# Antibody Fv designs against ribose 5-phosphate isomerase B

The target is ribose 5-phosphate isomerase B/allose 6-phosphate isomerase from Bacillota.

Target sequence: MTIGLASDHRGYKAKKFLKDSLYKYDVIDYGTDTENSVDFPIYAKKLGTAIQNGEVDLGIAICGTGIGMSITLNKMKGVYCAKVSNESEAILCKAHNDANCIAMSEELDEDLMLDIVDKFINTPFTNVSKYIRRNDMIKELEK

Starting Fv, numbered sequentially along each chain: VH: QVQLQQPGSELVRPGASVKLSCKASGYPLTGLDMHWVKQRPGQGLEWIGNIDFEDRDINYNEKFKRKATLTVDTSSNTAYMELSSLTSEDSAVYFCTVIGFLYWGQGTSVTVSS VL: DVVMTQTPLSLPVSLGDQASISCRSSQSLLDDDEYSTFHWYLQKPGQSPKLLIYKVSIRLSGVPDRFSGSGSGTDFTLKISRVEAEDLGVYFCSQMVNDKTTFGGGTKLEIK

Modelled complex:
């Protein structure tokens, strides 16, 4: 299991914390590598491209609110990013939608971030036929 | 942290019914499926069915369609399975499980004895 | 109806041995949707089943890397490279087809 990380300057510290905490996984950090102001779409695009190319299995993006990362990542074909702020959303984005990426606010508590990431990594897609059908309809929008 | 709480045991008479509970704690089950699984002593696992907490869609194993009735109470975060017309073949441990079989209750041991 | 056949029913081992458990589905698993529903579980005496591996080969967090899952089509295998005492118990496979789940009959991993 290979995990991709990306952040802007606001998410830098939170991303570094997650990188250190995910030592059991193969982790690739796509930046930023500075706390100086940067443009988040640059790093969202690097992470999304890594997902598209199969370089990472899952992506985790962090910015101020997670909203901009989520918007940018969802413009990329084959990237299905959920903006999550709690364990329930992390579980449901995997269980119902087989999301391959999440986006989070840097303002989340560190223990909550770990719980979210744990649920995102370890929750299987349930494969209930109605969710398969609905996810296929989402994929058709990309055609 | 998701935990599924089930009563430890139920002693029931043949021909009666029993309603087994599975209460989630630490996480609301809204939007998730609850599955029920039977295991007789020394035997394998038998899938009974599942019920969706939100829209109450139910799937049953045909073997259990006339034996089990699945319901949910979203306000108490609790799933129920009622077993009817009990016989000695219904003596088993019954598990609840959610999220693609990731989280399991400890099981309720049902003993059907006259 | 899908039938899941596990072999062997009992697998006696010495600690440190390699173990291999087979699960065969009566229906072919040719696409990603069917493939993603194949799972392995361990049940220790007196405990609930625990999910070990989902989607054929993905280990859950906390599952040692001595466990590996593989397979395609109708044939799936769980391997334990070096059996430890904590690995003893009954292993089950499962698959979901048309919203209905079927478990394999189980394989008991036990000391010789």
């Amino acid at each position: 299991m290979t995990i991709g990380l990306a952040s802007d300057h606001r998410g830098y510290k939170a991303k570094k914390f997650l990188k250190d905490s995910l030592y059991k996984y193969d982790v690739i950090d796509y930046g930023t590598d500075t706390e100086n102001s940067v443009d988040f779409p640059i790093y969202a695009k690097k992470l999304g491209t890594a997902i598209q190319n199969g370089e990472v299995d899952l992506g985790i993006a962090i910015c101020g609110t997670g909203i901009g990362m989520s918007i940018t990542l969802n413009k990329m074909k084959g990237v299905y990013c959920a903006k999550v702020s709690n364990e329930s959303e992390a579980i449901l984005c995997k269980a119902h939608n087989d999301a391959n990426c999440i986006a989070m606010s840097e303002e989340l508590d560190e223990d909550l971030m770990l719980d979210i990431v744990d649920k995102f990594i370890n929750t299987p897609f349930t494969n209930v036929s109605k969710y398969i059908r609905r996810n296929d309809m989402i994929k058709e929008l990309e055609k | 942290q998701v935990q599924l709480q089930q009563p430890g045991s139920e002693l029931v008479r043949p021909g009666a019914s029993v309603k087994l509970s599975c209460k989630a704690s630490g996480y609301p089950l809204t939007g998730l499926d609850m599955h029920w699984v039977k295991q007789r002593p020394g035997q394998g696992l038998e899938w009974i069915g599942n019920i969706d907490f939100e829209d109450r869609d139910i799937n049953y194993n045909e073997k259990f369609k006339r034996k089990a009735t699945l319901t949910v109470d979203t306000s108490s975060n609790t799933a129920y399975m009622e077993l009817s017309s009990l016989t000695s073949e219904d003596s088993a441990v019954y598990f609840c499980t959610v999220i693609g079989f990731l989280y399991w209750g400890q099981g309720t041991s049902v003993t059907v004895s006259s | 109806d899908v039938v899941m056949t596990q072999t062997p029913l009992s697998l006696p081992v010495s600690l440190g041995d390699q173990a291999s458990i087979s699960c065969r589905s009566s229906q072919s698993l040719l696409d990603d949707d069917e493939y993603s529903t194949f799972h392995w579980y361990l049940q220790k005496p007196g405990q609930s089943p625990k999910l070990l591996i989902y989607k054929v080969s993905i280990r859950l967090s906390g599952v040692p890397d001595r466990f590996s899952g593989s397979g395609s089509g109708t044939d799936f295998t769980l391997k334990i490279s070096r059996v430890e005492a904590e690995d003893l118990g009954v292993y089950f496979c499962s698959q979901m087809v048309n919203d209905k789940t079927t478990f394999g009959g189980g394989t008991k991993l036990e000391i010789k």

All structures and outcomes here come from computation, and no affinity has been measured.

## CDR-H1, CDR-H3 and CDR-L1

The first mutant, heavy-chain G31H/L32K, has lower predicted affinity than the starting design. Gly31 makes a backbone hydrogen bond to the target's His96, whereas histidine only brushes that residue and Tyr131. Lys32 keeps leucine's contact with the target's Leu92, but brings a charge to a hydrophobic side chain. Light-chain Glu34 also ends up near the like-charged Asp98 of the target. Any of these could contribute, and neither replacement is kept.

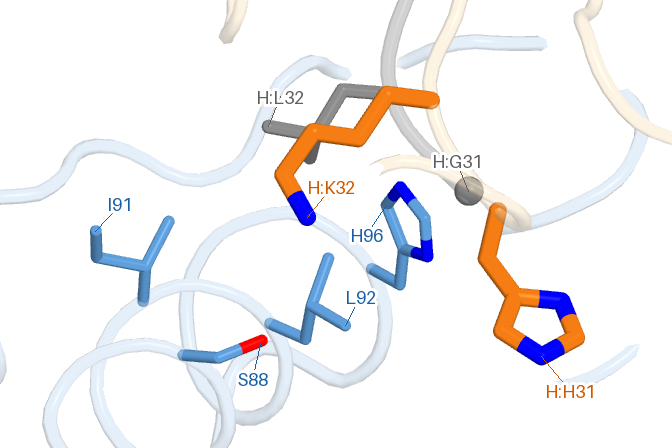
Heavy-chain G31H/L32K beside the target's Ile91, Leu92 and His96, with old side chains gray, new ones orange and target residues blue. Each close-up shows one of several predicted models, with close polar atoms joined by dashes; the description keeps to bonds found in a majority of the models.

With heavy-chain L102I and light-chain S36D, computed binding stays about level. Ile102 retains leucine's contact with the target's Pro124 and adds Thr123, while Asp36 loses the backbone hydrogen bond that serine makes to the target's Asn127. Heavy-chain Tyr103 and light-chain Met96 pick up packing against the target's Ile91 and Val128, respectively. Gains and losses may cancel, and the starting design stays in place.

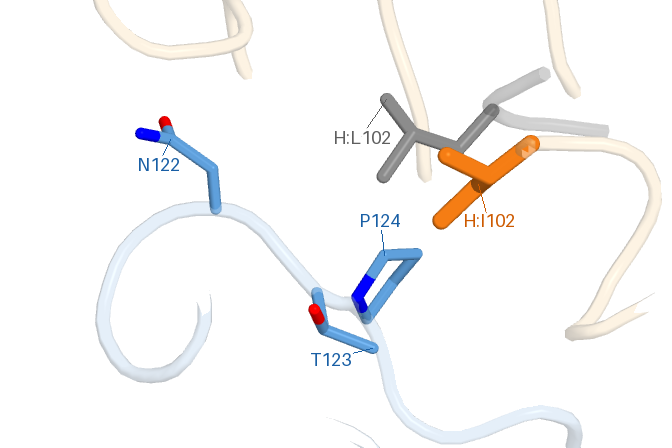
Heavy-chain L102I next to the target's Asn122, Thr123 and Pro124.

## Around the target's Asn122

Heavy-chain T30S with light-chain L60I is predicted to improve binding. Ser30 grazes the target's His96, where threonine has no steady contact, and Ile60 rests against the target's Asn122 as leucine does. The clearer changes lie nearby: light-chain Tyr54, a framework residue, gains a hydrogen bond to the target's Lys94 and packing with Asn122, and light-chain Ile58 reaches the target's Met1. Isoleucine's branching may help seat this region, although the two replacements are not separated. This mutant becomes the best design so far.

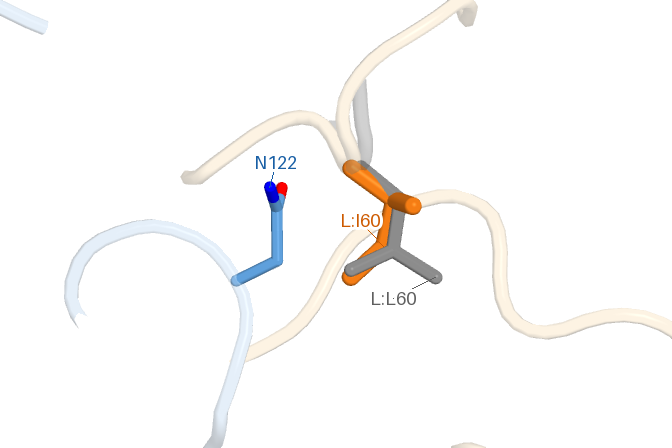
Light-chain L60I against the target's Asn122.

The modelled interaction gets weaker with light-chain I60T/S61A. The smaller, more polar Thr60 loses steady contact with the target's Asn122, and Ala61 touches that residue without serine's backbone hydrogen bond. Light-chain Tyr54 loses its bonds to the target's Lys94 and Ile121, along with its Asn122 packing. Since alanine has the same backbone groups as serine, the loop probably shifts. A regained bond from light-chain Ser36 to the target's Asn127 does not compensate, and the pair is dropped.

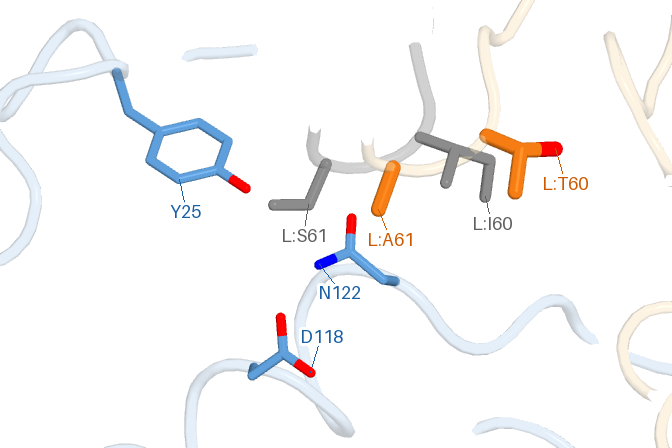
Light-chain I60T/S61A near the target's Tyr25, Asp118 and Asn122.

Light-chain Y54F/D99M is predicted to diminish binding. Phe54 still lies against the target's Asn122 and Pro124 and adds Thr123, but without a hydroxyl it cannot bond to Lys94 or the Ile121 backbone. In CDR-L3, Met99 keeps contact with the target's Ser129 but loses aspartate's hydrogen bonds to its side chain and backbone. Extra packing around the target's Asn127 and Val128 seems a poor exchange for these polar links, and both replacements are discarded.

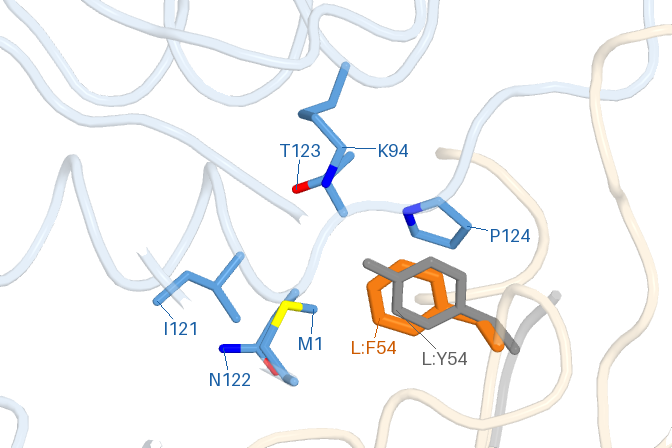
Light-chain Y54F among the target's Lys94, Ile121, Asn122 and Pro124.

## The loop around the target's Ser129

Computed binding goes down for heavy-chain I99M with light-chain D99N. Methionine meets the target's Ile91 as isoleucine does, and asparagine preserves aspartate's hydrogen bonds to the target's Ser129, so the contacts do not explain the result. A longer, more flexible side chain beside Ile91 or the loss of charge could matter. Neither is carried forward.

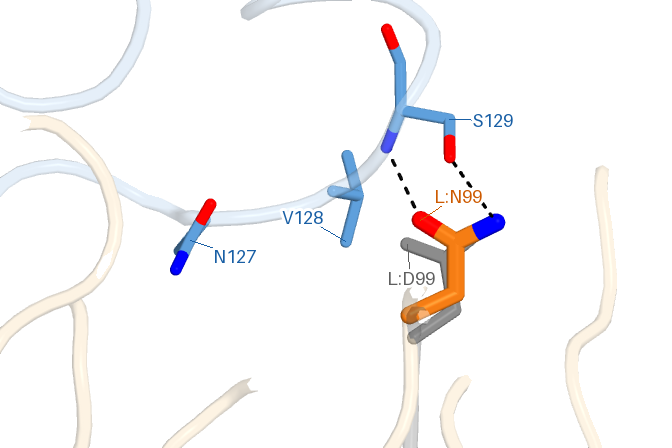
Light-chain D99N beside the target's Asn127, Val128 and Ser129.

Predicted affinity is lower for light-chain I60L/D99V. The restored Leu60 still touches the target's Asn122. Valine has no polar side chain to offer the target's Ser129, and instead contacts Val128 and forms a backbone-to-backbone bond with Asn127, which light-chain Tyr35 now also bonds. Losing the Ser129 bonds is a plausible cost, but undoing L60I may be one too. The best design so far is unchanged.

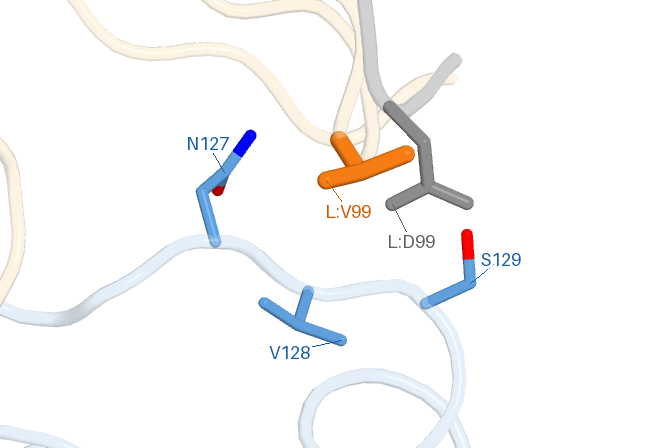
Light-chain D99V with the target's Asn127, Val128 and Ser129.

Heavy-chain D55Y with light-chain Y35F is predicted to impair binding severely, and the mutant cannot be placed on the target with confidence. Before replacement, Asp55 in CDR-H2 forms a salt bridge with the target's Lys130, while Tyr35 in CDR-L1 lies against the target's Phe125 and Ile132 and hydrogen-bonds to Lys139. The mutant removes both the charge and the hydroxyl serving these lysines. That may explain the result, though its own contacts are unknown, and it is set aside.

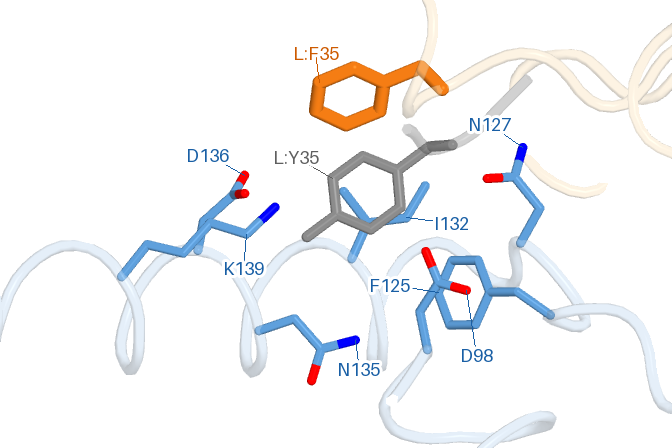
Light-chain Y35F, laid onto the earlier design's pose, near the target's Phe125, Ile132 and Lys139.

## CDR-H3 and the light-chain loops

Combining heavy-chain G100S and light-chain I58T makes the modelled interaction weaker. Gly100 only skims the target's Pro124 and Thr126, and serine presses more closely on Pro124. Thr58 gives up most of isoleucine's hydrophobic contact with the target's Met1, and light-chain Tyr54 loses its bond to the target's Lys94. Crowding at position 100 or poorer packing at 58 could be responsible, and neither replacement stays.

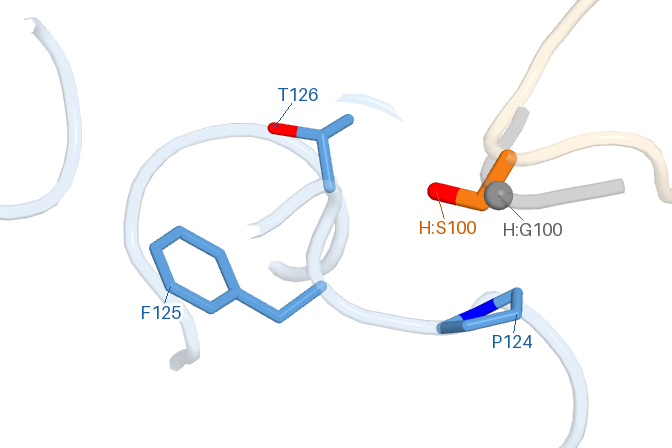
Heavy-chain G100S beside the target's Pro124, Phe125 and Thr126.

Computed binding goes up with heavy-chain I99V and light-chain T37S. Each replacement trims away a carbon while keeping its contact: Val99 still meets the target's Ile91 and adds Thr123, and Ser37 stays against the target's Asn127. Light-chain Ser61 gains side-chain hydrogen bonds to the target's Tyr25 and Asn122. Smaller side chains may let the surfaces settle together, which would also fit the earlier result with heavy-chain Met99. Both join the best design so far.

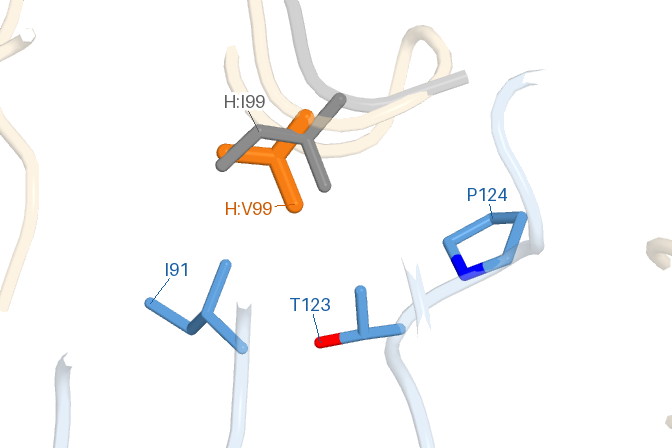
Heavy-chain I99V among the target's Ile91, Thr123 and Pro124.

## Around the target's Thr126 and Val128

Heavy-chain D33V with light-chain D99N leaves predicted affinity essentially unchanged. Asp33 sits loosely near the target's Thr126, Val128 and Tyr131, while valine makes firmer contact with Thr126. Asn99 again keeps the bonds to the target's Ser129, suggesting that hydrogen bonding matters more than charge here. That hints at heavy-chain I99M as the cost in the earlier asparagine mutant, though the backgrounds differ. The pair is not adopted.

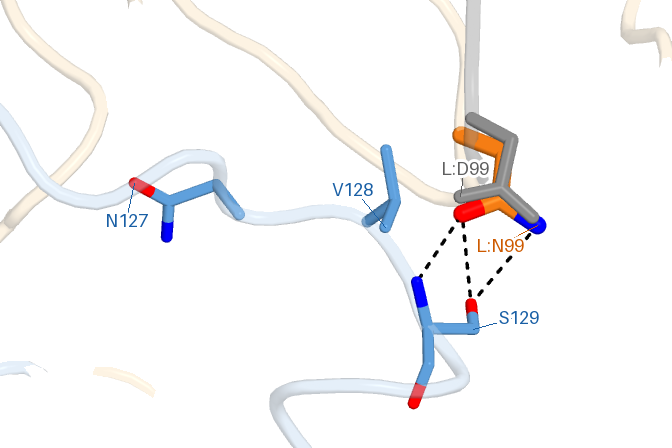
Light-chain D99N facing the target's Asn127, Val128 and Ser129.

Pairing heavy-chain D33V with light-chain E34S makes no clear difference to computed binding. Val33 again meets the target's Thr126, and heavy-chain Leu102 gains contact with the target's Asn122. Ser34 loses glutamate's salt bridge to the target's Lys139, and heavy-chain Asp57 loses one to Lys130. These bridges may be dispensable, or offset by the new packing. Neither replacement is retained.

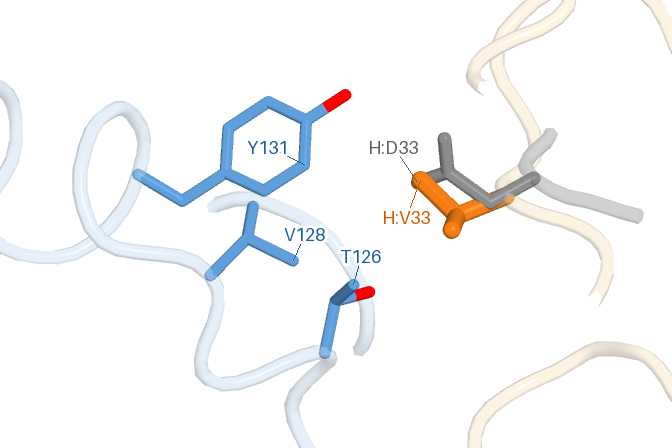
Heavy-chain D33V near the target's Thr126, Val128 and Tyr131.

The modelled interaction gets much weaker with heavy-chain G100L and light-chain S61H. Leucine fills the space by the target's Pro124 and Thr126, which glycine leaves open. His61 keeps bonds to the target's Tyr25 and, through its own backbone, Asn122, but loses serine's side-chain bond to Asn122. Light-chain Tyr54 loses its bonds to the target's Lys94 and Ile121, and light-chain Ser37 leaves the target's Asn127. The added bulk at either site may pry the interface apart, and the mutant is dropped.

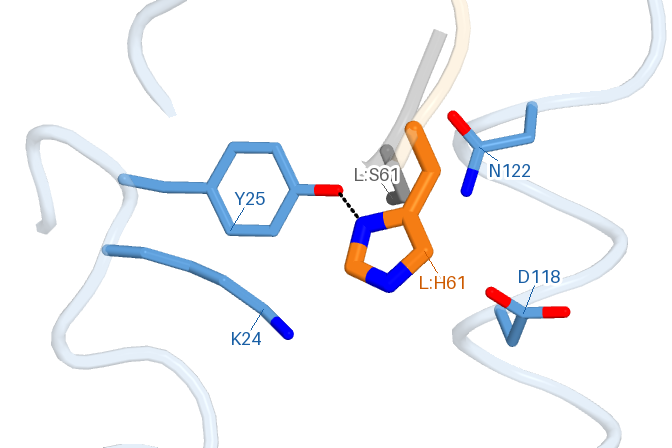
Light-chain S61H near the target's Lys24, Tyr25, Asp118 and Asn122.

Heavy-chain M34I/N50Y is predicted to boost binding. Neither methionine nor isoleucine at 34 contacts the target steadily, so any effect there is probably indirect. In CDR-H2, Asn50 hardly reaches the target's Val128, whereas tyrosine's ring provides a broad surface for that hydrophobic side chain. This is the likelier source of the gain, though it is not tested alone. Light-chain Ser61 loses its side-chain bonds to the target's Tyr25 and Asn122, so these appear optional. Both replacements are kept.

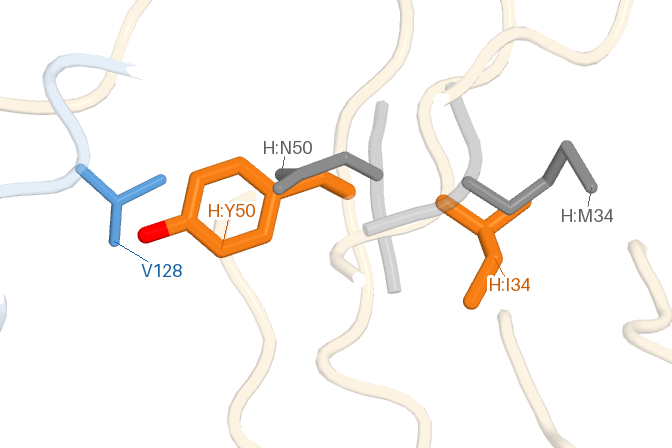
Heavy-chain M34I/N50Y with the target's Val128.

## The resulting interface

This last mutant is the best overall, carrying heavy-chain T30S/M34I/N50Y/I99V and light-chain T37S/L60I. Its modelled interface is confident, and its predicted binding is far stronger than the starting design's.

Final sequence: VH: QVQLQQPGSELVRPGASVKLSCKASGYPLSGLDIHWVKQRPGQGLEWIGYIDFEDRDINYNEKFKRKATLTVDTSSNTAYMELSSLTSEDSAVYFCTVVGFLYWGQGTSVTVSS VL: DVVMTQTPLSLPVSLGDQASISCRSSQSLLDDDEYSSFHWYLQKPGQSPKLLIYKVSIRISGVPDRFSGSGSGTDFTLKISRVEAEDLGVYFCSQMVNDKTTFGGGTKLEIK

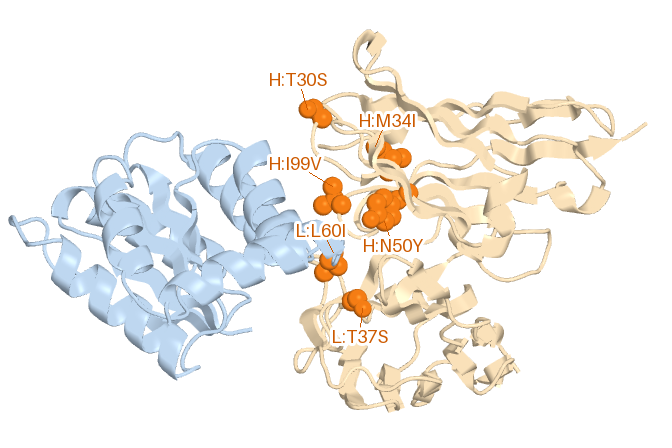
The whole final complex, with the target pale blue, the binder pale orange and side chains that differ from the start as orange spheres.

The predictions favor a binder that spans the target's helix from Glu87 to His96 and the stretch from Ile121 to Lys130. In the heavy chain, Tyr27 and a compact hydrophobic Val99 cover the target's Ile91, and Gly31 bonds to His96. Leucine, or perhaps isoleucine, at 102 meets the target's Pro124, an aromatic Tyr50 covers Val128, and acidic Asp52 and Asp55 pair with Lys130.

In the light chain, the predictions favor Tyr54, whose hydroxyl links the target's Lys94 and Ile121; every mutant that loses either bond has lower computed binding. Hydrophobic Ile58 and Ile60 meet the target's Met1 and Asn122, and small serines at 36, 37 and 61 fit against Asn127 and Asn122. Position 99 suits aspartate, or possibly asparagine, for bonding to the target's Ser129.

Because the replacements come in pairs, the warnings are tentative. The predictions disfavor enlarging heavy-chain Gly31 or Gly100, removing the charge of heavy-chain Asp55 or the hydroxyls of light-chain Tyr35 and Tyr54, and putting nonpolar side chains at light-chain position 99.